# Minibinder mutations at the interface with a bacterial pathogenicity locus protein

The binder covers a surface of the bacterial pathogenicity locus protein formed by helices and adjoining loops. Two neighbouring tryptophans, a cysteine and a methionine supply nonpolar surface, alongside lysines, aspartates and a glycine-containing loop.

Target sequence: MSDTNKETVLKALQKIPGVGKAIAQDLWELGFRSVEELKNRDPKELYRALCAQKGMPVDRCMLYVFRCAVYYASNTTYDPELLKWWNWKDRRQN

Starting 66-residue minibinder: RRRRLLRLFRRFLRRFRPEAVEDFDYYFEDLPVIETEEDELEAIRVFAEDHFGDDTDEFMRWLRNL

Computed backbone of the complex, before any changes:
Amino acid sequence: MSDTNKETVLKALQKIPGVGKAIAQDLWELGFRSVEELKNRDPKELYRALCAQKGMPVDRCMLYVFRCAVYYASNTTYDPELLKWWNWKDRRQN
Amino acid sequence: RRRRLLRLFRRFLRRFRPEAVEDFDYYFEDLPVIETEEDELEAIRVFAEDHFGDDTDEFMRWLRNL
């Protein structure tokens, strides 16, 4: 129950493009303790989990943020355009 | 001035769509990835498409001319 541990985790989560203080707090409340834990997660499952935790539908932009976040967590080099959460509205069903 | 279009859009939301202001602040909270006015316009477009629907193109043209 260390405040230093939570503060450190929240700062790390905020390194994710599109994740500010409020969204980092939401990820903490969902049980995330590191950026690595988002690796290979399904963004739609993350979106649904957040909606369930809040007890109401979250705006769809959060789905785009989660797509960007999973991309960030799953790679070590990045296309700069894919670090912009608003570029994740496009759906590829292939 | 930095983030000019985002500030103008937030003023619009406060006046005409106050229920969307909290969502706006949530997604646009001081994020370093927004560096140019093109970034601002595209991010605003995506946000507006989810909140305004079919009126987005006309609204974006109006905003750009303020």

All structures and binding effects are computed predictions, not experimental measurements. Each trial mutates the reference, meaning the best design so far, and is compared with it.

## 1. Tyr27→Lys and Ala43→Ile

Given Tyr27→Lys and Ala43→Ile, weaker binding is expected, and neither is kept. In binder helix 2, Tyr27 hydrogen-bonds to the target backbone and packs against target Asp59, Cys61, Met62, Val65 and Trp85. Lysine forms a salt bridge with Asp59 but gives up Val65 and Trp85. In helix 3, Ile43 touches target Trp85 as well as Trp86. Lost nonpolar packing or added bulk could be responsible.

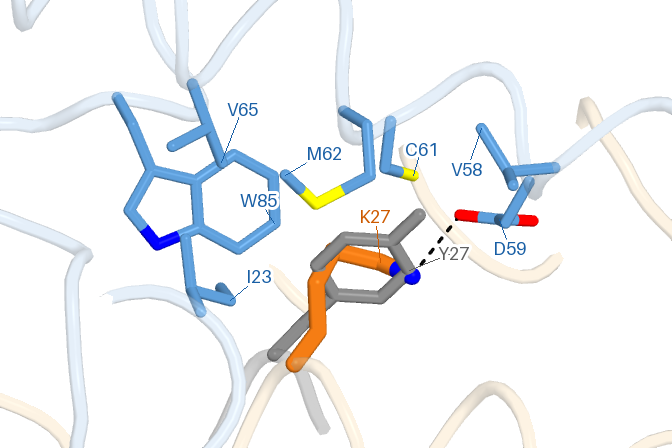
Tyr27→Lys near target Asp59, Met62 and Trp85, with the old side chain gray, the new one orange and target residues blue. In every panel, a dashed line is a polar contact in that particular model; the text follows the consensus of the predictions, so the two can differ.

## 2. Asp50→Ile

In the Asp50→Ile variant, predicted recognition of the target roughly equals that of the reference, which stands. Binder Asp50, in helix 3, hydrogen-bonds to target Tyr64 and pairs with Lys89, but lies near the like-charged Asp59. Isoleucine instead rests against target Asp59, Arg60 and Cys61. Relief of repulsion may offset the lost polar bonds.

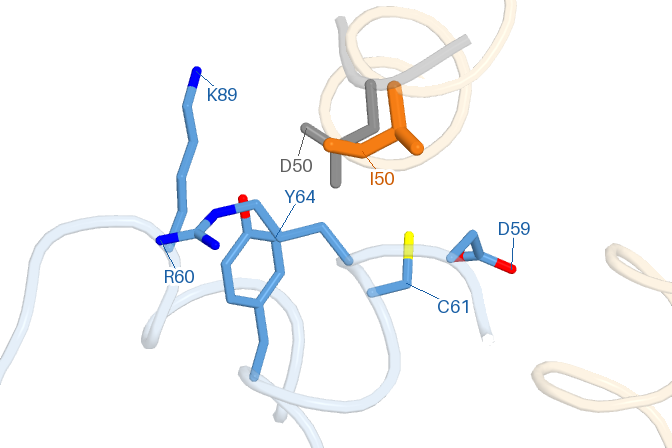
Asp50→Ile with target Asp59, Tyr64 and Lys89.

## 3. Asp23→Leu and Phe47→Arg

Where Asp23→Leu and Phe47→Arg are made, modelled affinity slips, and both are dropped. In helix 2, Leu23 removes a negative charge near target Asp59 and meets Val58. In helix 3, Phe47 only grazes target Cys61, whereas arginine pairs with Asp59 and contacts Cys61 and Trp85. The binder shifts, however, and its Tyr26 loses target Ile23 and Met62, which may outweigh the gains.

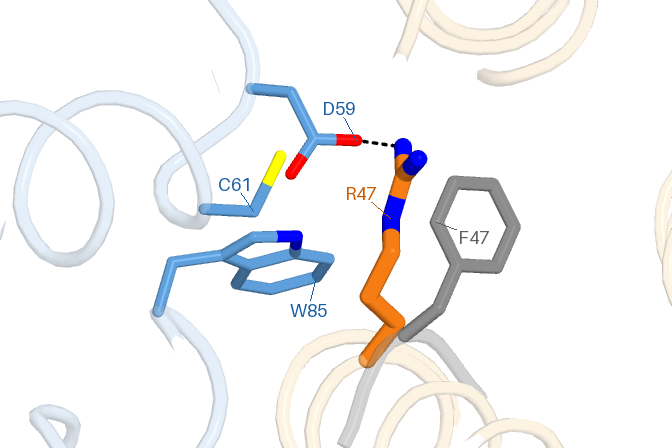
Phe47→Arg with target Asp59, Cys61 and Trp85.

## 4. Tyr27→Ile

Given Tyr27→Ile, binding is expected to improve, and the variant becomes the reference. Isoleucine forfeits tyrosine's hydrogen bonds but retains target Cys61, Met62 and Trp85. Nearby, binder Tyr26 gains target Lys54, and the following loop rearranges its contacts. A compact hydrocarbon side chain appears to suit this sulfur-rich, aromatic patch.

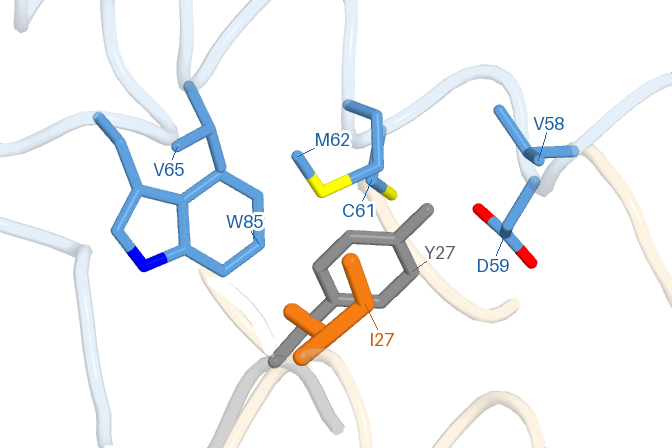
Tyr27→Ile with target Cys61, Met62 and Trp85.

## 5. Tyr26→Ala and Asp50→Asn

In the variant carrying Tyr26→Ala and Asp50→Asn, predicted recognition is far poorer, and the reference stays. Binder Tyr26, in helix 2, lies against target Ala22, Ile23, Lys54 and Met62 and hydrogen-bonds to Asp26. Alanine removes its ring, while asparagine neutralizes a charge near target Asp59. Ring loss is the likelier cause, but the mutations are not separated, and the variant cannot be placed reliably on the target.

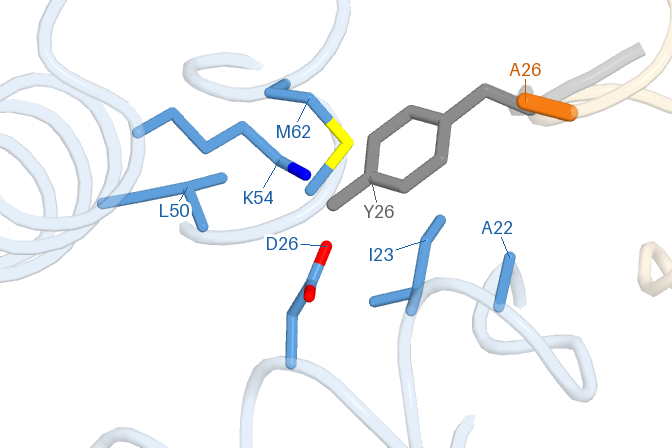
Tyr26→Ala, laid onto the reference pose, with target Ile23, Asp26 and Met62.

## 6. Asp30→Gln

Where Asp30→Gln is made, computed affinity is roughly preserved, and the mutation is not adopted. This binder loop residue leaves target Lys21 and hydrogen-bonds to the backbone of target Gln14 and Val19. Binder Leu31 meanwhile loses target Gly18 and Val19, so the changes may cancel.

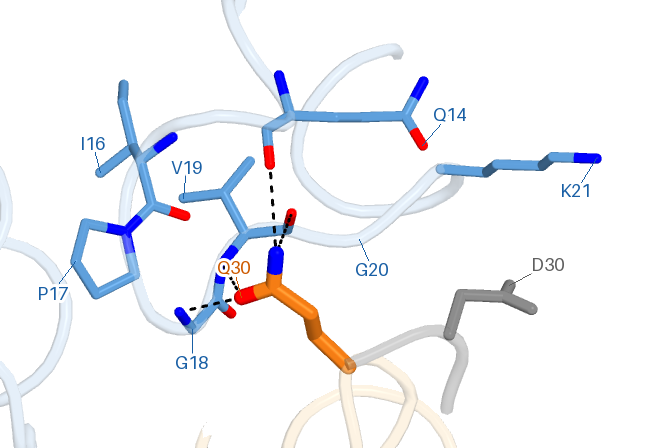
Asp30→Gln with target Gln14, Val19 and Lys21.

## 7. Tyr26→Gln

Given Tyr26→Gln, diminished binding is expected, so tyrosine stays. Glutamine keeps the hydrogen bond to target Asp26 and the packing with Ala22 and Ile23, but misses Lys54 and Met62. Binder Ile27 also loses target Met62. The hydrogen bond alone seems insufficient without the ring's broad packing surface.

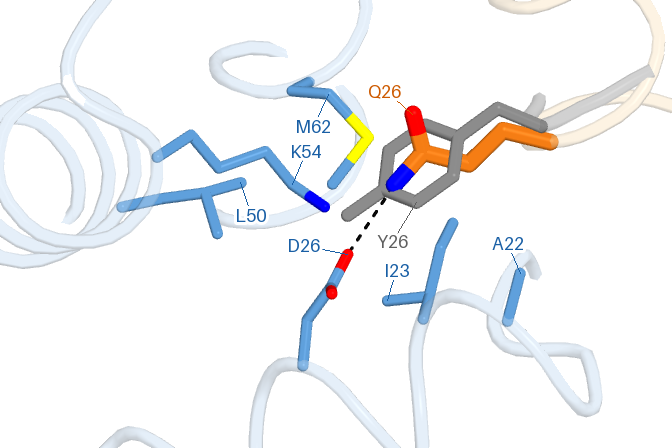
Tyr26→Gln with target Asp26, Lys54 and Met62.

## 8. Pro32→Ser

In the Pro32→Ser variant, predicted recognition improves, making it the new reference. Neither residue at this loop position touches the target consistently. Binder Glu29 gains target Gly20 and a hydrogen bond to the Lys21 backbone, and binder Ile27 reaches target Asp59, while binder Asp30 and Leu31 lose contacts. Removing proline's backbone constraint may let the loop settle more favourably.

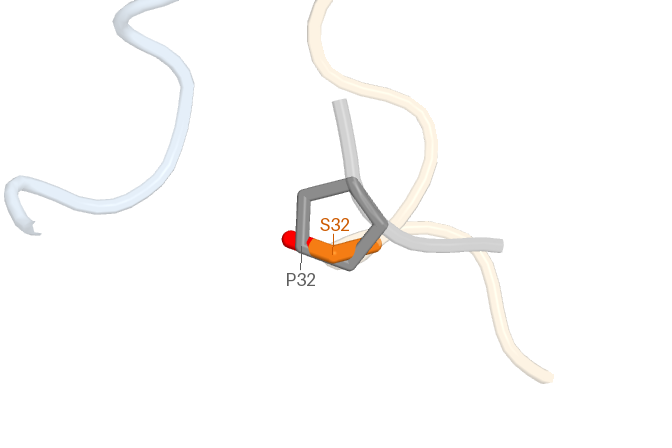
Pro32→Ser, with no target residue close enough to draw.

## 9. Arg3→Phe

Where Arg3→Phe is made, modelled affinity is essentially preserved, and the reference stands. Neither side chain at this position near the binder's N terminus makes lasting contact with the target, which may explain why exchanging a charge for a ring matters little.

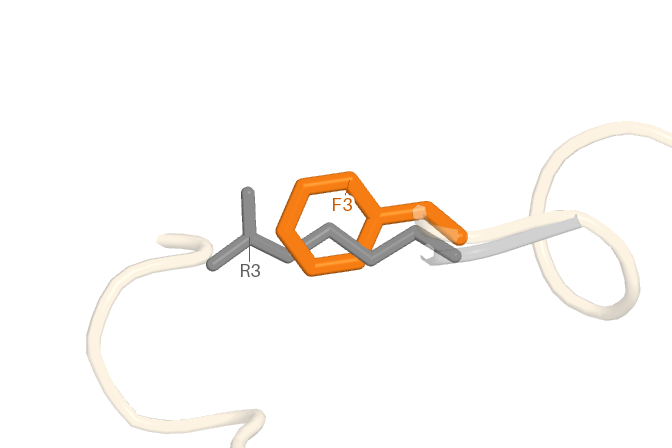
Arg3→Phe, with no target residue in drawing range.

## 10. Val46→Ile

Given Val46→Ile, binding is expected to be about the same, and valine remains. In binder helix 3, Val46 sits against target Tyr64 and Trp86. The slightly larger isoleucine also reaches Lys89, while binder Ile27 loses target Asp59. Either branched side chain seems adequate for these aromatic neighbours.

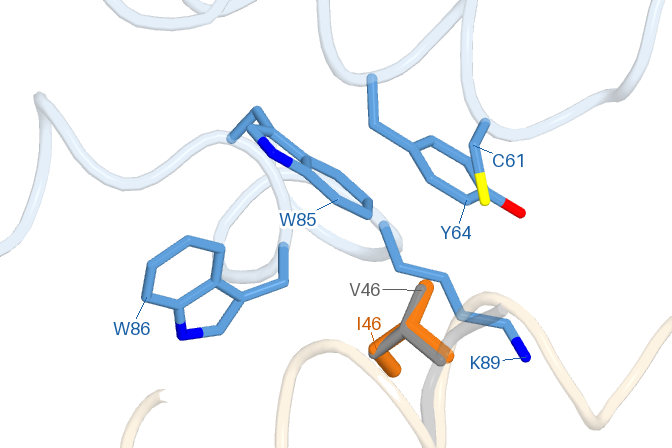
Val46→Ile with target Tyr64, Trp86 and Lys89.

## 11. Glu29→Gly

In the Glu29→Gly variant, computed recognition is about equal to that of the reference, which is retained. Glu29, in the binder loop, contacts target Gly20 and hydrogen-bonds to the backbone of Lys21 and Ala22, whereas glycine merely brushes Gly20. These bonds may offer little net benefit, perhaps because water can satisfy the same groups.

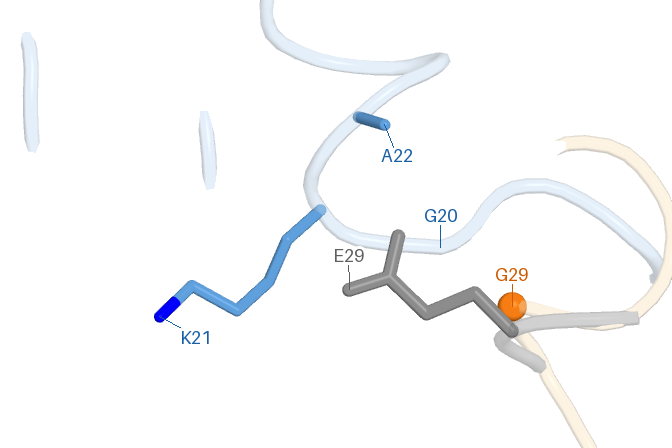
Glu29→Gly with target Gly20, Lys21 and Ala22.

## 12. Arg3→Phe and Phe52→Pro

Where Arg3→Phe and Phe52→Pro are made, predicted affinity climbs, and both enter the reference. Neither loop position engages the target steadily before or after, so contacts do not explain the gain. Arg3→Phe alone changes little in trial 9, which points to Pro52, just beyond helix 3, acting alone or together with Phe3.

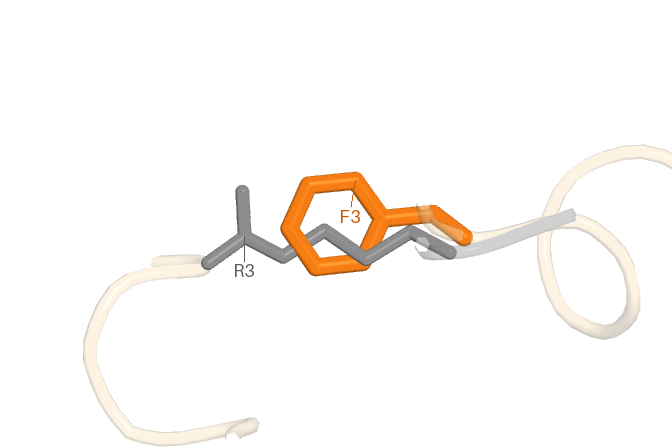
Arg3→Phe in the double variant, with no target residue near enough to show.

## 13. Asp23→Glu

Given Asp23→Glu, expected binding is practically unaltered, and aspartate stays. Both acids at this helix 2 position press against target Asp59. Lengthening the side chain leaves the like charges close together, so any repulsion presumably persists.

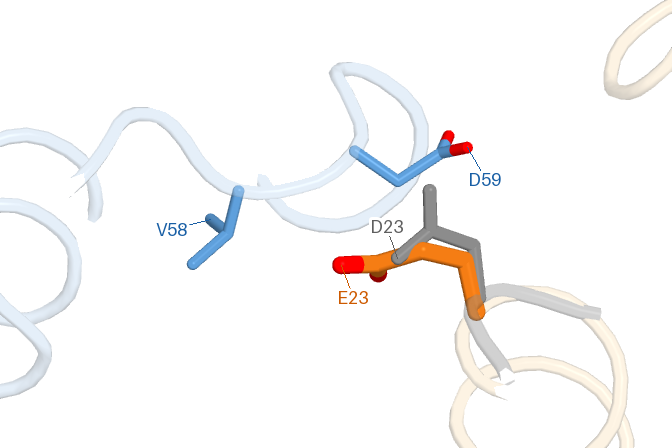
Asp23→Glu with target Val58 and Asp59.

## 14. Val46→Ile and Phe47→Trp

In the variant with Val46→Ile and Phe47→Trp, predicted recognition roughly matches the reference, and neither is kept. Binder Ile46 has the same partners as valine. Trp47 retains target Cys61 and replaces packing against Asp59 with a hydrogen bond, which its indole NH permits. Binder Asp50 trades its proximity to target Asp59 for a salt bridge with Lys89. These changes look favourable, so the contacts leave the flat outcome unexplained.

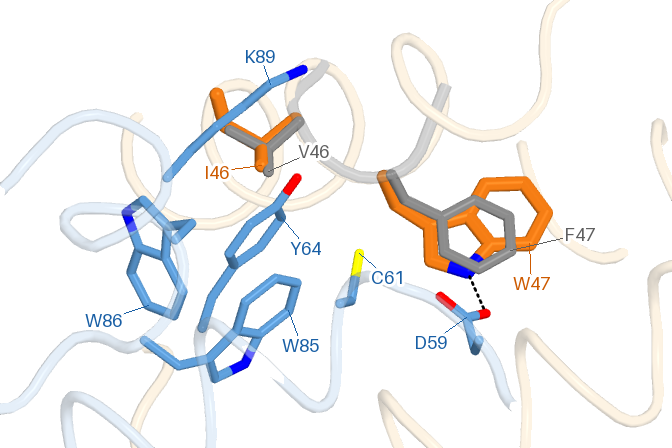
Val46→Ile and Phe47→Trp with target Asp59, Cys61, Tyr64 and Trp86.

## 15. Ala43→Leu

Where Ala43→Leu is made, computed affinity falls, and alanine is retained. Binder Ala43 already touches target Trp85 and Trp86, and leucine adds no partner, while binder Asp50 loses target Arg60. A small side chain probably lets helix 3 sit closer to the tryptophans, a reading also compatible with Ile43 in trial 1.

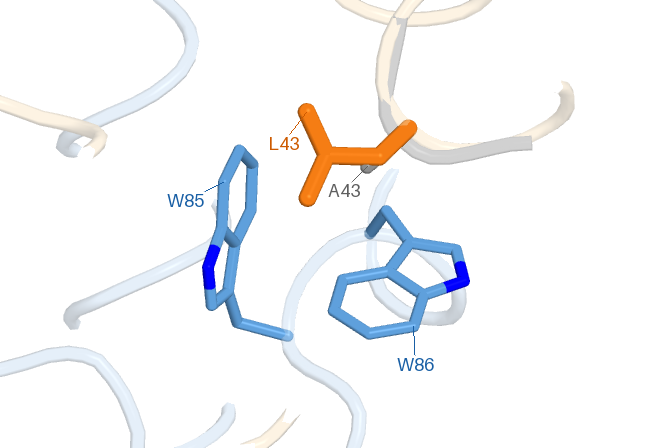
Ala43→Leu with target Trp85 and Trp86.

## 16. Ile27→Arg

Given Ile27→Arg, weaker binding is expected, and isoleucine stays. Arginine keeps target Cys61 and Trp85, adds Val65 and hydrogen-bonds to the Gly18 backbone, but loses Asp59 and Met62. Binder Tyr26 also loses packing against target Asp26. As may be true of lysine in trial 1, a long, charged side chain seems ill suited to this largely nonpolar patch.

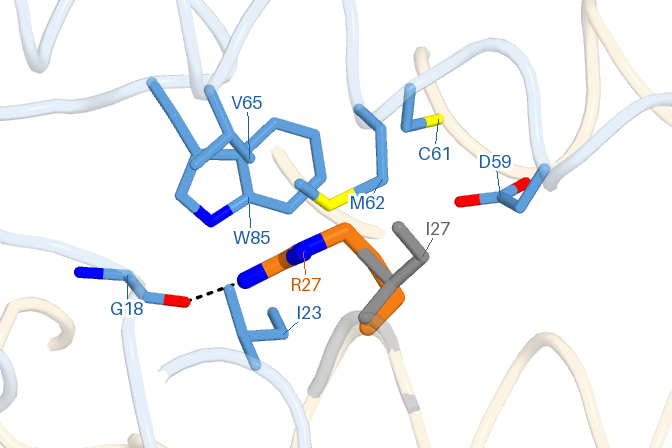
Ile27→Arg with target Gly18, Cys61, Met62 and Trp85.

## The best design and what the target wants

The best design is the trial 12 variant, which carries Arg3→Phe, Tyr27→Ile, Pro32→Ser and Phe52→Pro. Its predicted binding is far better than that of the start, and its interface is modelled with confidence.

Final sequence: RRFRLLRLFRRFLRRFRPEAVEDFDYIFEDLSVIETEEDELEAIRVFAEDHPGDDTDEFMRWLRNL

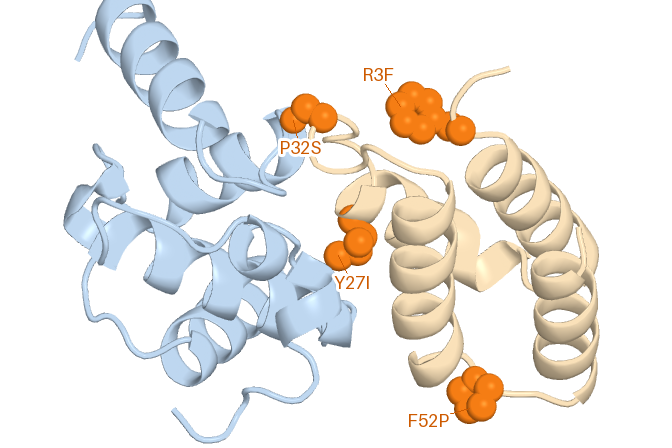
The final complex, with the target pale blue, the binder pale orange and side chains that differ from the start as orange spheres.

The predictions favour an interface carried by close packing from binder helices 2 and 3. Tyrosine at position 26 spans target Ile23, Lys54 and Met62 while bonding to Asp26, and a compact hydrophobic residue at 27 fits target Cys61, Met62 and Trp85. Alanine suits position 43, and either valine or isoleucine serves at 46. Binder Phe28, Val33 and Ile34 also cover the tryptophans, and binder Asp39 and Glu49 pair with target Lys84 and Lys89 respectively, although no trial tests these positions. In the binder loops, the predictions favour Ser32 and, alongside Phe3, Pro52, apparently through indirect effects.

The predictions argue against removing the ring at binder position 26, placing a positive charge at 27 or adding bulk at 43. New hydrogen bonds and salt bridges do not reliably raise predicted affinity, especially when they come at the cost of packing against target Met62.